The target is a bacterial tRNA-(ms[2]io[6]A)-hydroxylase, an enzyme that hydroxylates a modified adenosine in transfer RNA. The site considered here consists of two helical stretches, far apart in sequence, and the loops that adjoin them.

Target sequence: MTSTLLAGLPLICETSSDWAPLALANLDEVLRDHAWCEYKAASAGLGLMARFPEHEFLHRPMVALVQEEMLHFRQVTDLLKNRKVALGPPPVDPYVKKLRGLLCAKGSGIGGLGDLLIVNAFIEARSCERFRVLSRALEVGSEEDVELSGFYQRLADAEARHWESFRDLAMEVCDEKSVLTRIEEAAGIEAELLQSLPVEPRMH

Starting nanobody (VHH): QLQLVESGGGLVQAGGSMRLSCAASRNIGYFLVGWHRQAPGKQRELVAKIYNDSTAYADSVKGRFTISRDNTKNTVYLQMNSLKVEDTAVYYCAALGGPGNIIYWGQGTQVTVSS

Here is the predicted structure of the unmutated complex.
């Protein structure tokens, strides 16, 4: 019996079958990367507001997103502290870097802010799918792992709302048909990118 | 689909030994495989797990139990030595992996340790 990890998401490719066992075997490394992913998501929301101050429709949704992502960052750093694991410096995130490069290339897509919002939508959607995978896998672990499973389920629900928020914001700057067409194109690009990356014990 | 079948359970006196087997219907060499147990009135708990060359054990069994695998037979073993009455439980094999990163469970095998 298999639940659909991609339900409600724009993704067309599931996480590699090798990832969850590797992640559970290296959970502290995954938690460190996860903490930085939350921080970087908050930073992205702050950056969008600073770069596009004239787009007032961004302000309230991005403030709400930043606040929630910083709460998640705090929760994961608390988990690391309780496990006696140092946060460490932010790792390189090849998934985010390459996805941004592919979707925001000059002269392609729906342009400017629209493509930036779609990039962030896909980052949130992939995070949602990864949290769903991890939440399910943690159910067979220790008592601590079972508690962590519930935490990741709640985070997955939040990331699903975030991807939808970014999608809806893109429709404030481009017509709905163009945004939906671009999401379909981006899904293919994201799937090829994901399949090209090595399976590593990190959230992305 | 992957099927897991546990065997080797039964009655044993305290201080004795027993070996459990978990036979898989196909290759699980790259899966994370664990033995879990559930004693009457207790929650299911992880006893031991193996992924590649890495193993881990619950504190309550460390030094007494050994998890191992034979990939040529698609089988994972739990060697249980110096058994105690508190080791009495239904023992389950679980394997994590494959498409969708799914957890597969066996039906369980009863281990009863008598004093």
């Amino acid at each position: 019996m298999t639940s659909t990890l991609l339900a409600g998401l724009p993704l067309i490719c599931e996480t590699s079958s090798d990832w969850a066992p590797l992640a559970l075997a290296n959970l502290d490394e995954v938690l460190r990367d996860h903490a930085w992913c939350e921080y970087k998501a908050a930073s992205a929301g702050l950056g969008l507001m600073a770069r596009f101050p004239e787009h007032e429709f961004l302000h309230r949704p991005m403030v709400a997103l930043v606040q929630e992502e910083m709460l998640h960052f705090r929760q994961v750093t608390d988990l690391l502290k309780n496990r006696k694991v140092a946060l460490g410096p932010p790792p390189v995130d090849p998934y985010v870097k390459k996805l941004r490069g592919l979707l925001c290339a000059k002269g392609s897509g729906i342009g400017g802010l629209g493509d930036l919002l779609i990039v962030n939508a896909f980052i949130e959607a992939r995070s949602c799918e990864r949290f769903r995978v991890l939440s399910r896998a943690l159910e067979v672990g220790s008592e601590e792992d079972v508690e962590l499973s519930g935490f990741y389920q709640r985070l997955a629900d939040a990331e699903a709302r975030h991807w939808e928020s970014f999608r809806d914001l893109a429709m404030e700057v481009c017509d709905e048909k163009s945004v939906l067409t671009r999401i379909e194109e981006a899904a293919g690009i994201e799937a090829e990118l994901l399949q090209s990356l090595p399976v590593e014990p990190r959230m992305h | 689909q992957l099927q897991l079948v546990e065997s080797g359970g039964g009655l044993v006196q305290a201080g004795g030994s027993m070996r459990l087997s978990c036979a898989a219907s196909r290759n699980i060499g790259y899966f994370l495989v664990g033995w879990h147990r559930q004693a009457p009135g207790k929650q299911r708990e992880l006893v031991a797990k193996i992924y590649n060359d890495s193993t881990a054990y619950a504190d309550s069994v460390k030094g007494r139990f050994t998890i191992s695998r034979d990939n040529t037979k698609n089988t994972v073993y739990l060697q249980m030595n110096s058994l105690k009455v508190e080791d009495t439980a239904v023992y389950y094999c679980a394997a994590l992996g494959g498409p969708g990163n799914i957890i597969y469970w066996g039906q369980g095998t009863q281990v009863t340790v008598s004093s």

All structures and outcomes below were computed; none was measured. Numbering is sequential along each chain and follows no antibody scheme.

In the starting model, the nanobody's Leu32 and Tyr51 lay against the target helix bearing Pro21. From CDR3, Leu96 and Asn101 spanned both helices, while Ile103 rested on the one bearing target Arg136 and Val140. Framework residues His36 and Leu46 met the end of that helix. Each mutant was made from, and compared with, the best nanobody so far, called the incumbent.

## Position 102: aspartate

Aspartate in place of Ile102, in CDR3, outperformed the starting design in silico. Isoleucine had only grazed target Arg136, whereas aspartate formed a salt bridge with it, and the nanobody's Leu96 gained contact with target Val140. A polar side chain probably suited this charged neighbourhood better than a hydrophobic one. The mutant became the incumbent.

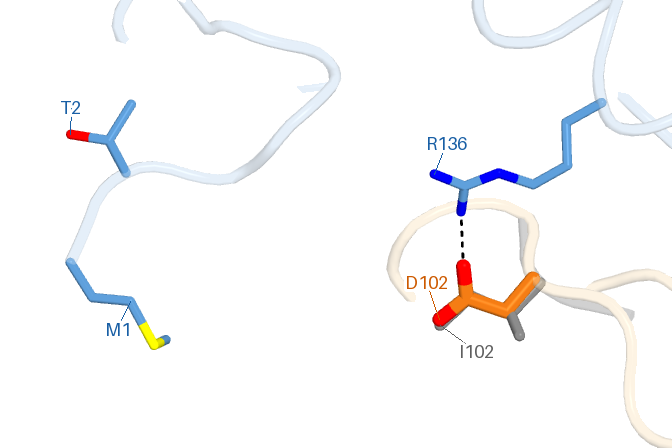
Aspartate (orange) in place of Ile102 (gray), with target Met1, Thr2 and Arg136 in blue. Here and below, any dashes link polar atoms that lie close in one sampled model; the discussion ignores those that don't recur across predictions.

## Position 100: phenylalanine

Phenylalanine in place of Gly100, in CDR3, brought a large predicted loss. Glycine had lain just within reach of target Leu5, Glu14 and Arg136, and the mutant could not be placed reliably on the target. There may have been no room for a ring, or the loop may have needed glycine's unusual backbone freedom.

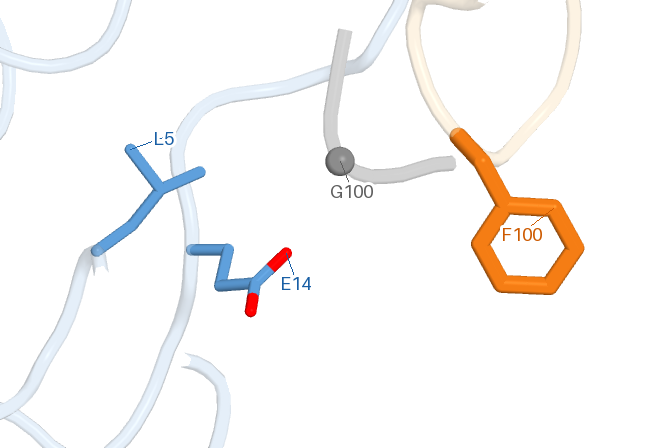
Phenylalanine in place of Gly100, with target Leu5 and Glu14.

## Positions 31 and 51: alanine and arginine

With alanine in place of Phe31 in CDR1 and arginine in place of Tyr51 in CDR2, the nanobody underperformed by a wide margin in silico. Phe31 had brushed target Pro21, while Tyr51 had covered target Pro21, Leu22 and Ala25. No dependable complex emerged. Removing aromatic rings from this nonpolar patch was a plausible cause, though this mutant could not separate the two mutations.

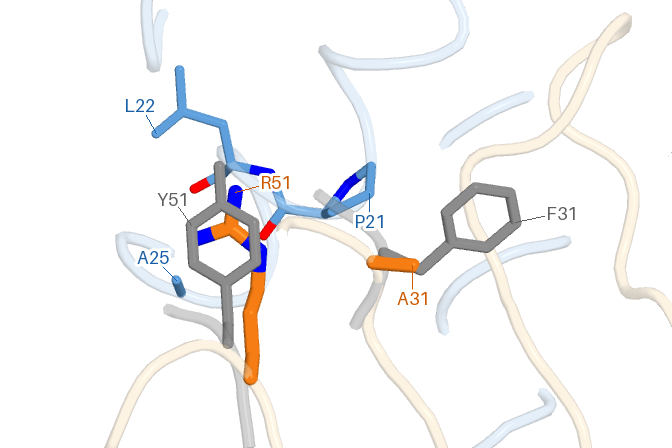
Arginine in place of Tyr51 and alanine in place of Phe31, with target Pro21, Leu22 and Ala25.

## Position 97: asparagine

A large predicted loss followed from asparagine in place of Gly97. This CDR3 glycine had made only glancing contact with target Ser17 and Pro21, yet the mutant's placement was uncertain. An added side chain may have crowded the loop beside the nanobody's Leu96.

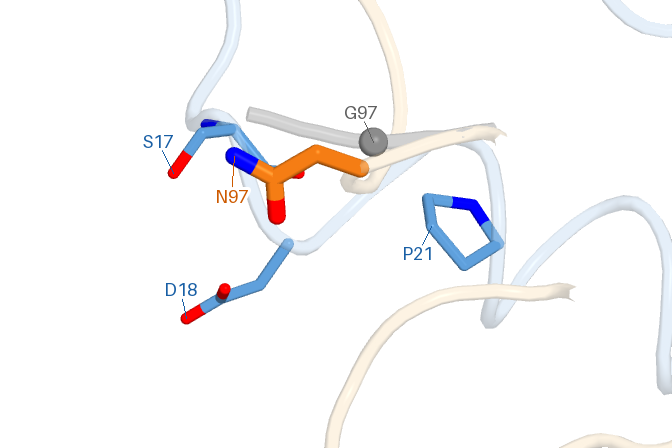
Asparagine in place of Gly97, laid onto the earlier design's pose, with target Ser17, Asp18 and Pro21.

## Positions 51 and 99: leucine and glutamine

Leucine in place of Tyr51 in CDR2, together with glutamine in place of Pro99 in CDR3, underperformed heavily in silico. Tyrosine had rested on target Pro21, Leu22 and Ala25, and proline had skimmed target Ser17. The mutant had no trustworthy bound arrangement. Leucine is hydrophobic but lacks a flat ring, and glutamine relaxes proline's backbone constraint, so either could have been responsible.

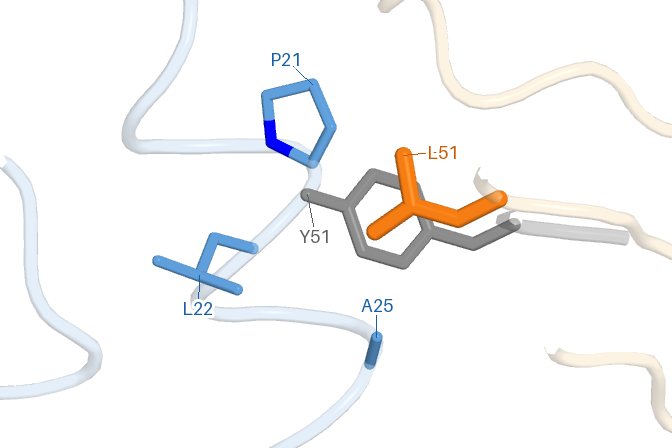
Leucine in place of Tyr51, with target Pro21, Leu22 and Ala25.

## Position 103: methionine

Methionine in place of Ile103, in CDR3, produced a large predicted loss. Isoleucine had sat against target Arg136 and Val140, and the mutant's contacts could not be assigned with confidence. Both residues are hydrophobic, which suggested that isoleucine's compact, branched shape mattered.

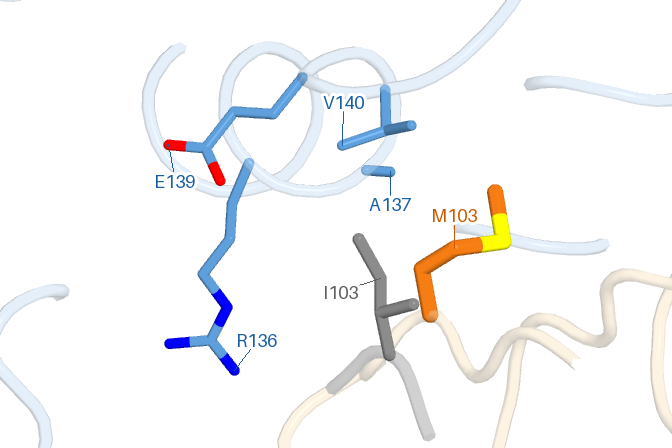
Methionine in place of Ile103, with target Arg136, Ala137, Glu139 and Val140.

## Positions 32 and 103: two methionines

Methionine in place of Leu32 in CDR1, combined with methionine in place of Ile103 in CDR3, underperformed the incumbent in silico. Met32 kept leucine's contacts with target Pro21 and Leu24 and added Ala25. Met103 gave up the packing on target Arg136 and Val140 and merely brushed Ala137.

Elsewhere, the nanobody's Gly98 gained a backbone hydrogen bond with target Ser17, and its Trp105 reached target Val140. However, its His36 lost a hydrogen bond to that valine, its Leu96 lost contact with the same residue, and its Leu46 left target Ser142. The predicted loss was milder than with Met103 alone, so Met32 may have compensated in part. Neither mutation was kept.

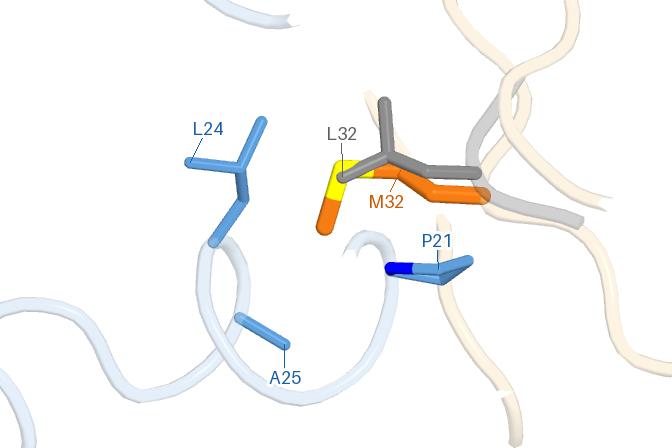
Methionine in place of Leu32, with target Pro21, Leu24 and Ala25.

## Position 98: serine

Serine in place of Gly98, in CDR3, gave a large predicted loss. Both residues made only faint contact with target Ser17, and the differences lay elsewhere. The nanobody's Leu96 lost its packing on target Leu24 and Val140, and its Asn101 lost a hydrogen bond to the backbone of target Ser16. Even a small side chain apparently shifted the loop enough to disturb its neighbours.

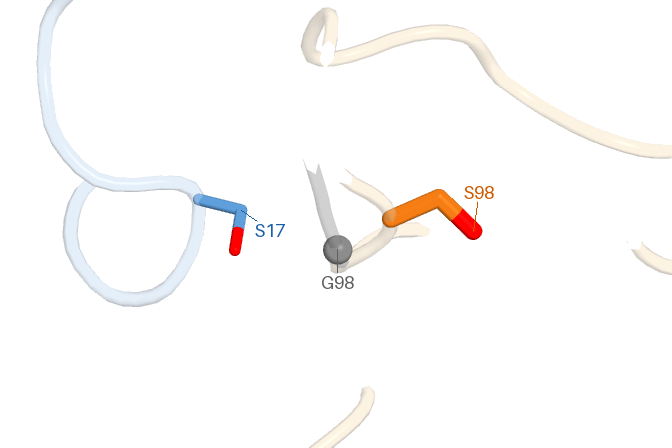
Serine in place of Gly98, with target Ser17.

## Positions 55 and 56: isoleucine and threonine

With isoleucine in place of Thr55 and threonine in place of Ala56, both in CDR2, the nanobody outperformed the incumbent in silico. Neither position touched the target consistently before or after, so the contacts did not explain the result. Both mutations were carried forward alongside Asp102, their separate contributions unknown.

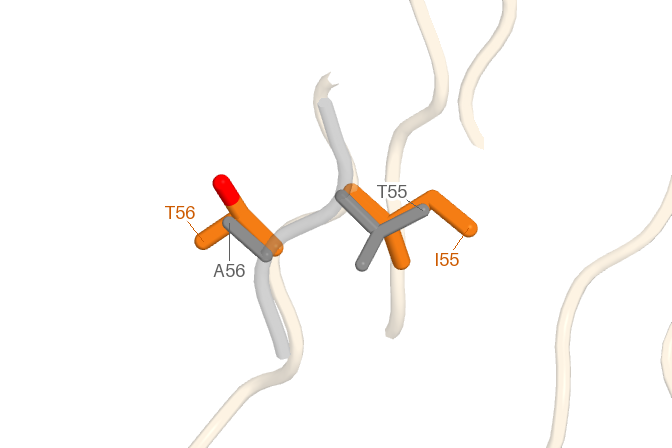
Isoleucine in place of Thr55 and threonine in place of Ala56, with no target residue near enough to draw.

## Positions 52 and 100: isoleucine and proline

Isoleucine in place of Asn52 in CDR2 and proline in place of Gly100 in CDR3 together caused a large predicted loss. Position 52 had no lasting target contact in either form, and proline, like glycine, only grazed target Leu5 and Glu14. The nanobody's Leu96 nevertheless parted from target Leu24 and Val140, and its Asn101 lost the hydrogen bond to target Ser16. The resemblance to the Ser98 mutant suggested a distorted CDR3, although a contribution from Ile52 could not be excluded.

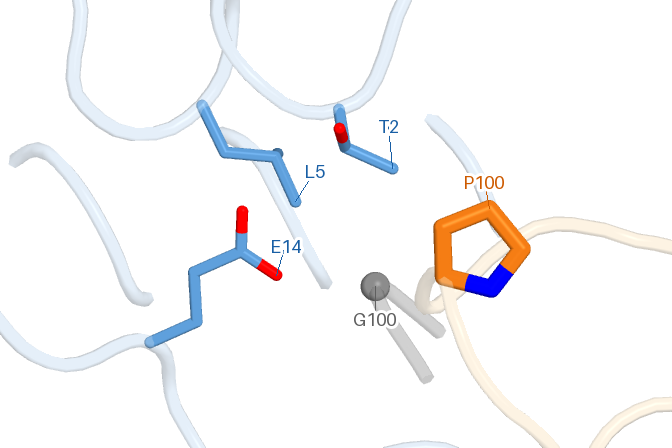
Proline in place of Gly100, with target Thr2, Leu5 and Glu14.

## Position 51: arginine

Arginine in place of Tyr51, this time alone, underperformed severely in silico. The CDR2 ring that had covered target Pro21, Leu22 and Ala25 was gone, and no reliable complex was predicted. This mutation was therefore damaging even with Phe31 intact. A flexible, charged side chain was probably a poor substitute for an aromatic face on a nonpolar patch.

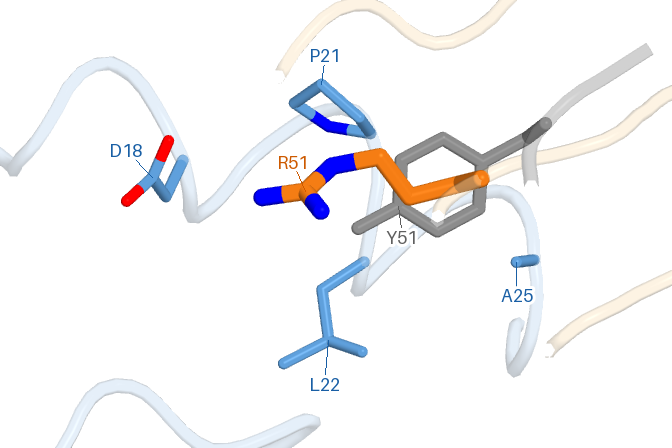
Arginine in place of Tyr51, with target Asp18, Pro21, Leu22 and Ala25.

## Position 100: isoleucine

For isoleucine in place of Gly100, the outcome was a large predicted loss. Glycine had made marginal contact with target Leu5 and Glu14, while the mutant's position on the target was unresolved. Isoleucine branches next to the backbone and may have hindered the conformation this CDR3 loop needed.

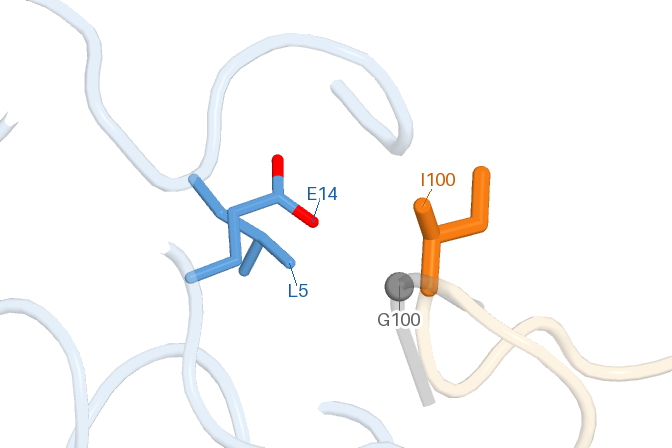
Isoleucine in place of Gly100, with target Leu5 and Glu14.

## Position 100: leucine

Leucine in place of Gly100 greatly underperformed the incumbent in silico. Glycine's light contact with target Leu5 and Glu14 again gave way to an uncertain complex. Moving the branch away from the backbone offered no rescue, which pointed to a need for glycine itself at this point in CDR3.

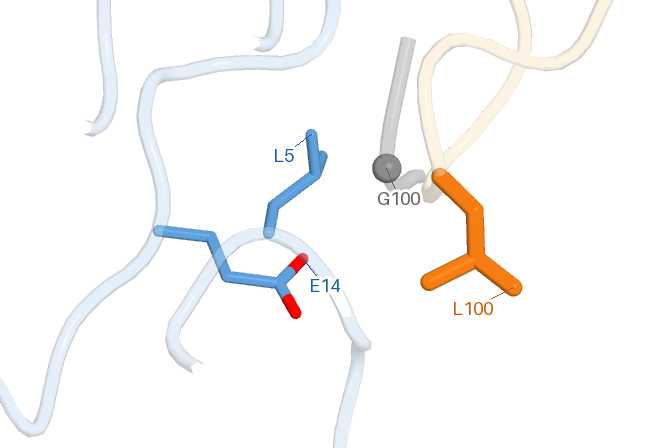
Leucine in place of Gly100, with target Leu5 and Glu14.

## Position 30: serine

Serine in place of Tyr30, in CDR1, yielded a predicted gain. Tyrosine had skimmed target Pro21, and serine lightly touched both Pro21 and Asp18 of the target. A small polar residue may have fitted more easily beside the aspartate, but such faint contacts explained little. Ser30 joined Ile55, Thr56 and Asp102 in the new incumbent.

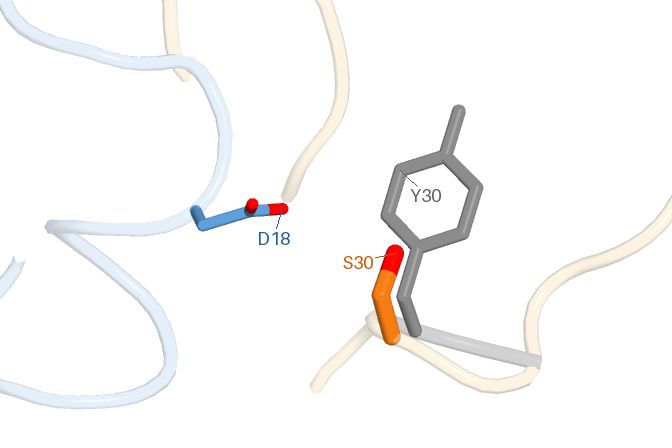
Serine in place of Tyr30, with target Asp18.

## Position 103: leucine

A large predicted loss came with leucine in place of Ile103, in CDR3. Leucine kept the contact with target Val140 but lost that with Arg136, and the nanobody's Leu46 separated from target Ser142. Because these side chains are isomers, shape was the likely cause. Like methionine, leucine lacks isoleucine's branch at the beta carbon.

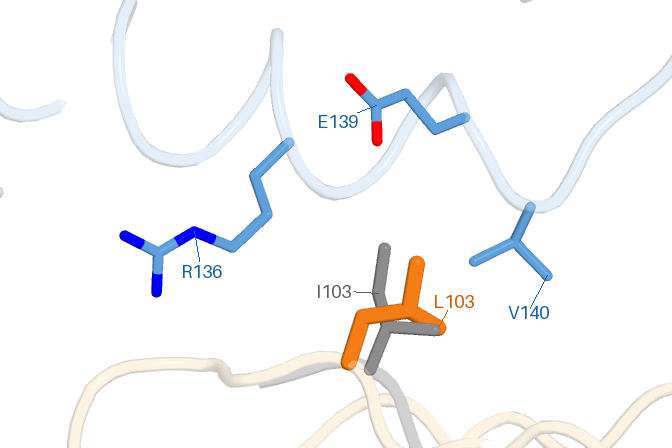
Leucine in place of Ile103, with target Arg136, Glu139 and Val140.

## Position 102: glutamine

Glutamine in place of Asp102, in CDR3, roughly matched the incumbent in silico. The salt bridge to target Arg136 was reduced to a passing contact at no evident cost. The earlier predicted gain may therefore have owed more to exchanging isoleucine for a polar residue than to the charge pair. Asp102 was retained.

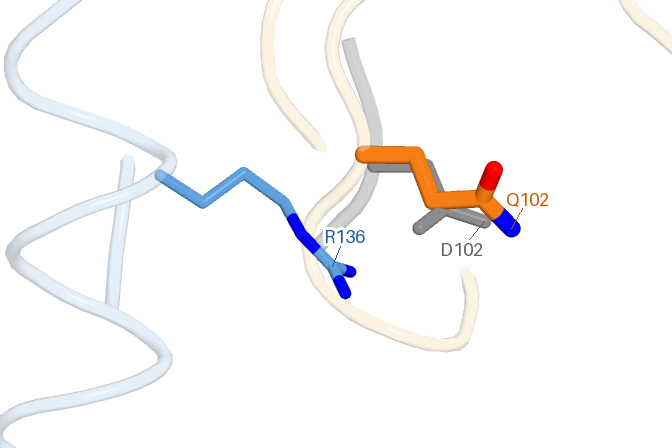
Glutamine in place of Asp102, with target Arg136.

## Positions 31 and 97: tryptophan and methionine

Tryptophan in place of Phe31 in CDR1, paired with methionine in place of Gly97 in CDR3, underperformed by a wide margin in silico. Both original residues had brushed target Pro21, and the glycine also target Ser17. The mutant could not be positioned with confidence. Extra bulk may have crowded this corner, consistent with the Asn97 result, but the effect of tryptophan was not isolated.

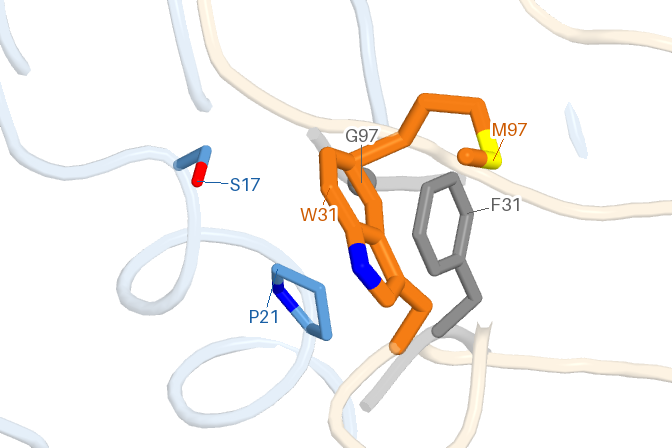
Methionine in place of Gly97 and tryptophan in place of Phe31, with target Ser17 and Pro21.

## Position 101: tyrosine

Tyrosine in place of Asn101, in CDR3, led to a large predicted loss. Asparagine had hydrogen-bonded to the backbone of target Ser16 and Ala20 and nestled against Ser17, Ala20 and Val133. Tyrosine kept these contacts, adding packing on target Leu5 and Ser16 and hydrogen bonds with target Ser17 and Arg136. The nanobody's Gly100 also gained a hydrogen bond to target Glu14, and its Ile103 reached target Glu139.

Meanwhile, the nanobody's Leu32 came away from target Pro21 and Leu24, and its Tyr51 from target Leu22. The larger ring may have levered CDR1 and CDR2 off the hydrophobic patch, at a cost that the new local contacts did not repay.

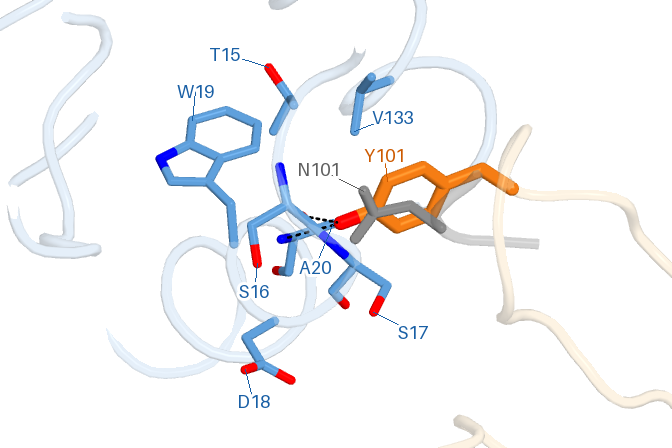
Tyrosine in place of Asn101, with target residues Thr15 through Ala20 and Val133.

## The resulting design

The best design overall carried serine in place of Tyr30, isoleucine in place of Thr55, threonine in place of Ala56 and aspartate in place of Ile102. It far outperformed the start in silico, and its interface was predicted with confidence.

Final nanobody: QLQLVESGGGLVQAGGSMRLSCAASRNIGSFLVGWHRQAPGKQRELVAKIYNDSITYADSVKGRFTISRDNTKNTVYLQMNSLKVEDTAVYYCAALGGPGNDIYWGQGTQVTVSS

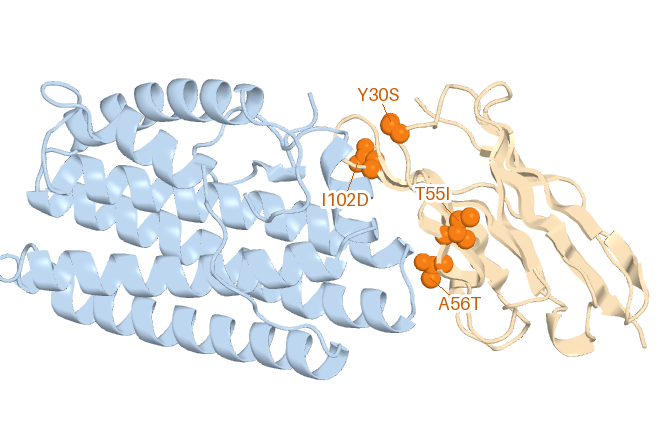
The final complex, with the target in pale blue, the nanobody in pale orange and the side chains that differ from the start as orange spheres.

## What this target wants from a binder

The predictions favored closely fitted nonpolar side chains across both helices: an aromatic Tyr51 over target Pro21, Leu22 and Ala25, Leu32 against target Pro21 and Leu24, Leu96 bridging the helices, and a beta-branched Ile103 on target Arg136 and Val140. The framework's Leu46 extended this surface to target Gly141 and Ser142.

Polar contacts completed the modelled interface. A compact Asn101 bonded to the target backbone at Ser16 and Ala20, the nanobody's His36 bonded to the backbone of target Val140, and its Lys49 formed a salt bridge with target Asp145. Binder positions 36, 46, 49 and 96 were never varied, so their roles rested on the structures alone. Beside target Arg136, the predictions favored a polar residue at position 102, charged or neutral. They also favored serine at position 30 and, for unclear reasons, Ile55 with Thr56.

The predictions disfavored replacing the CDR3 glycines at 97, 98 and 100, however little these touched the target. They also argued against arginine at 51, leucine or methionine at 103, and a bulky ring at 101 that added contacts at the expense of packing elsewhere.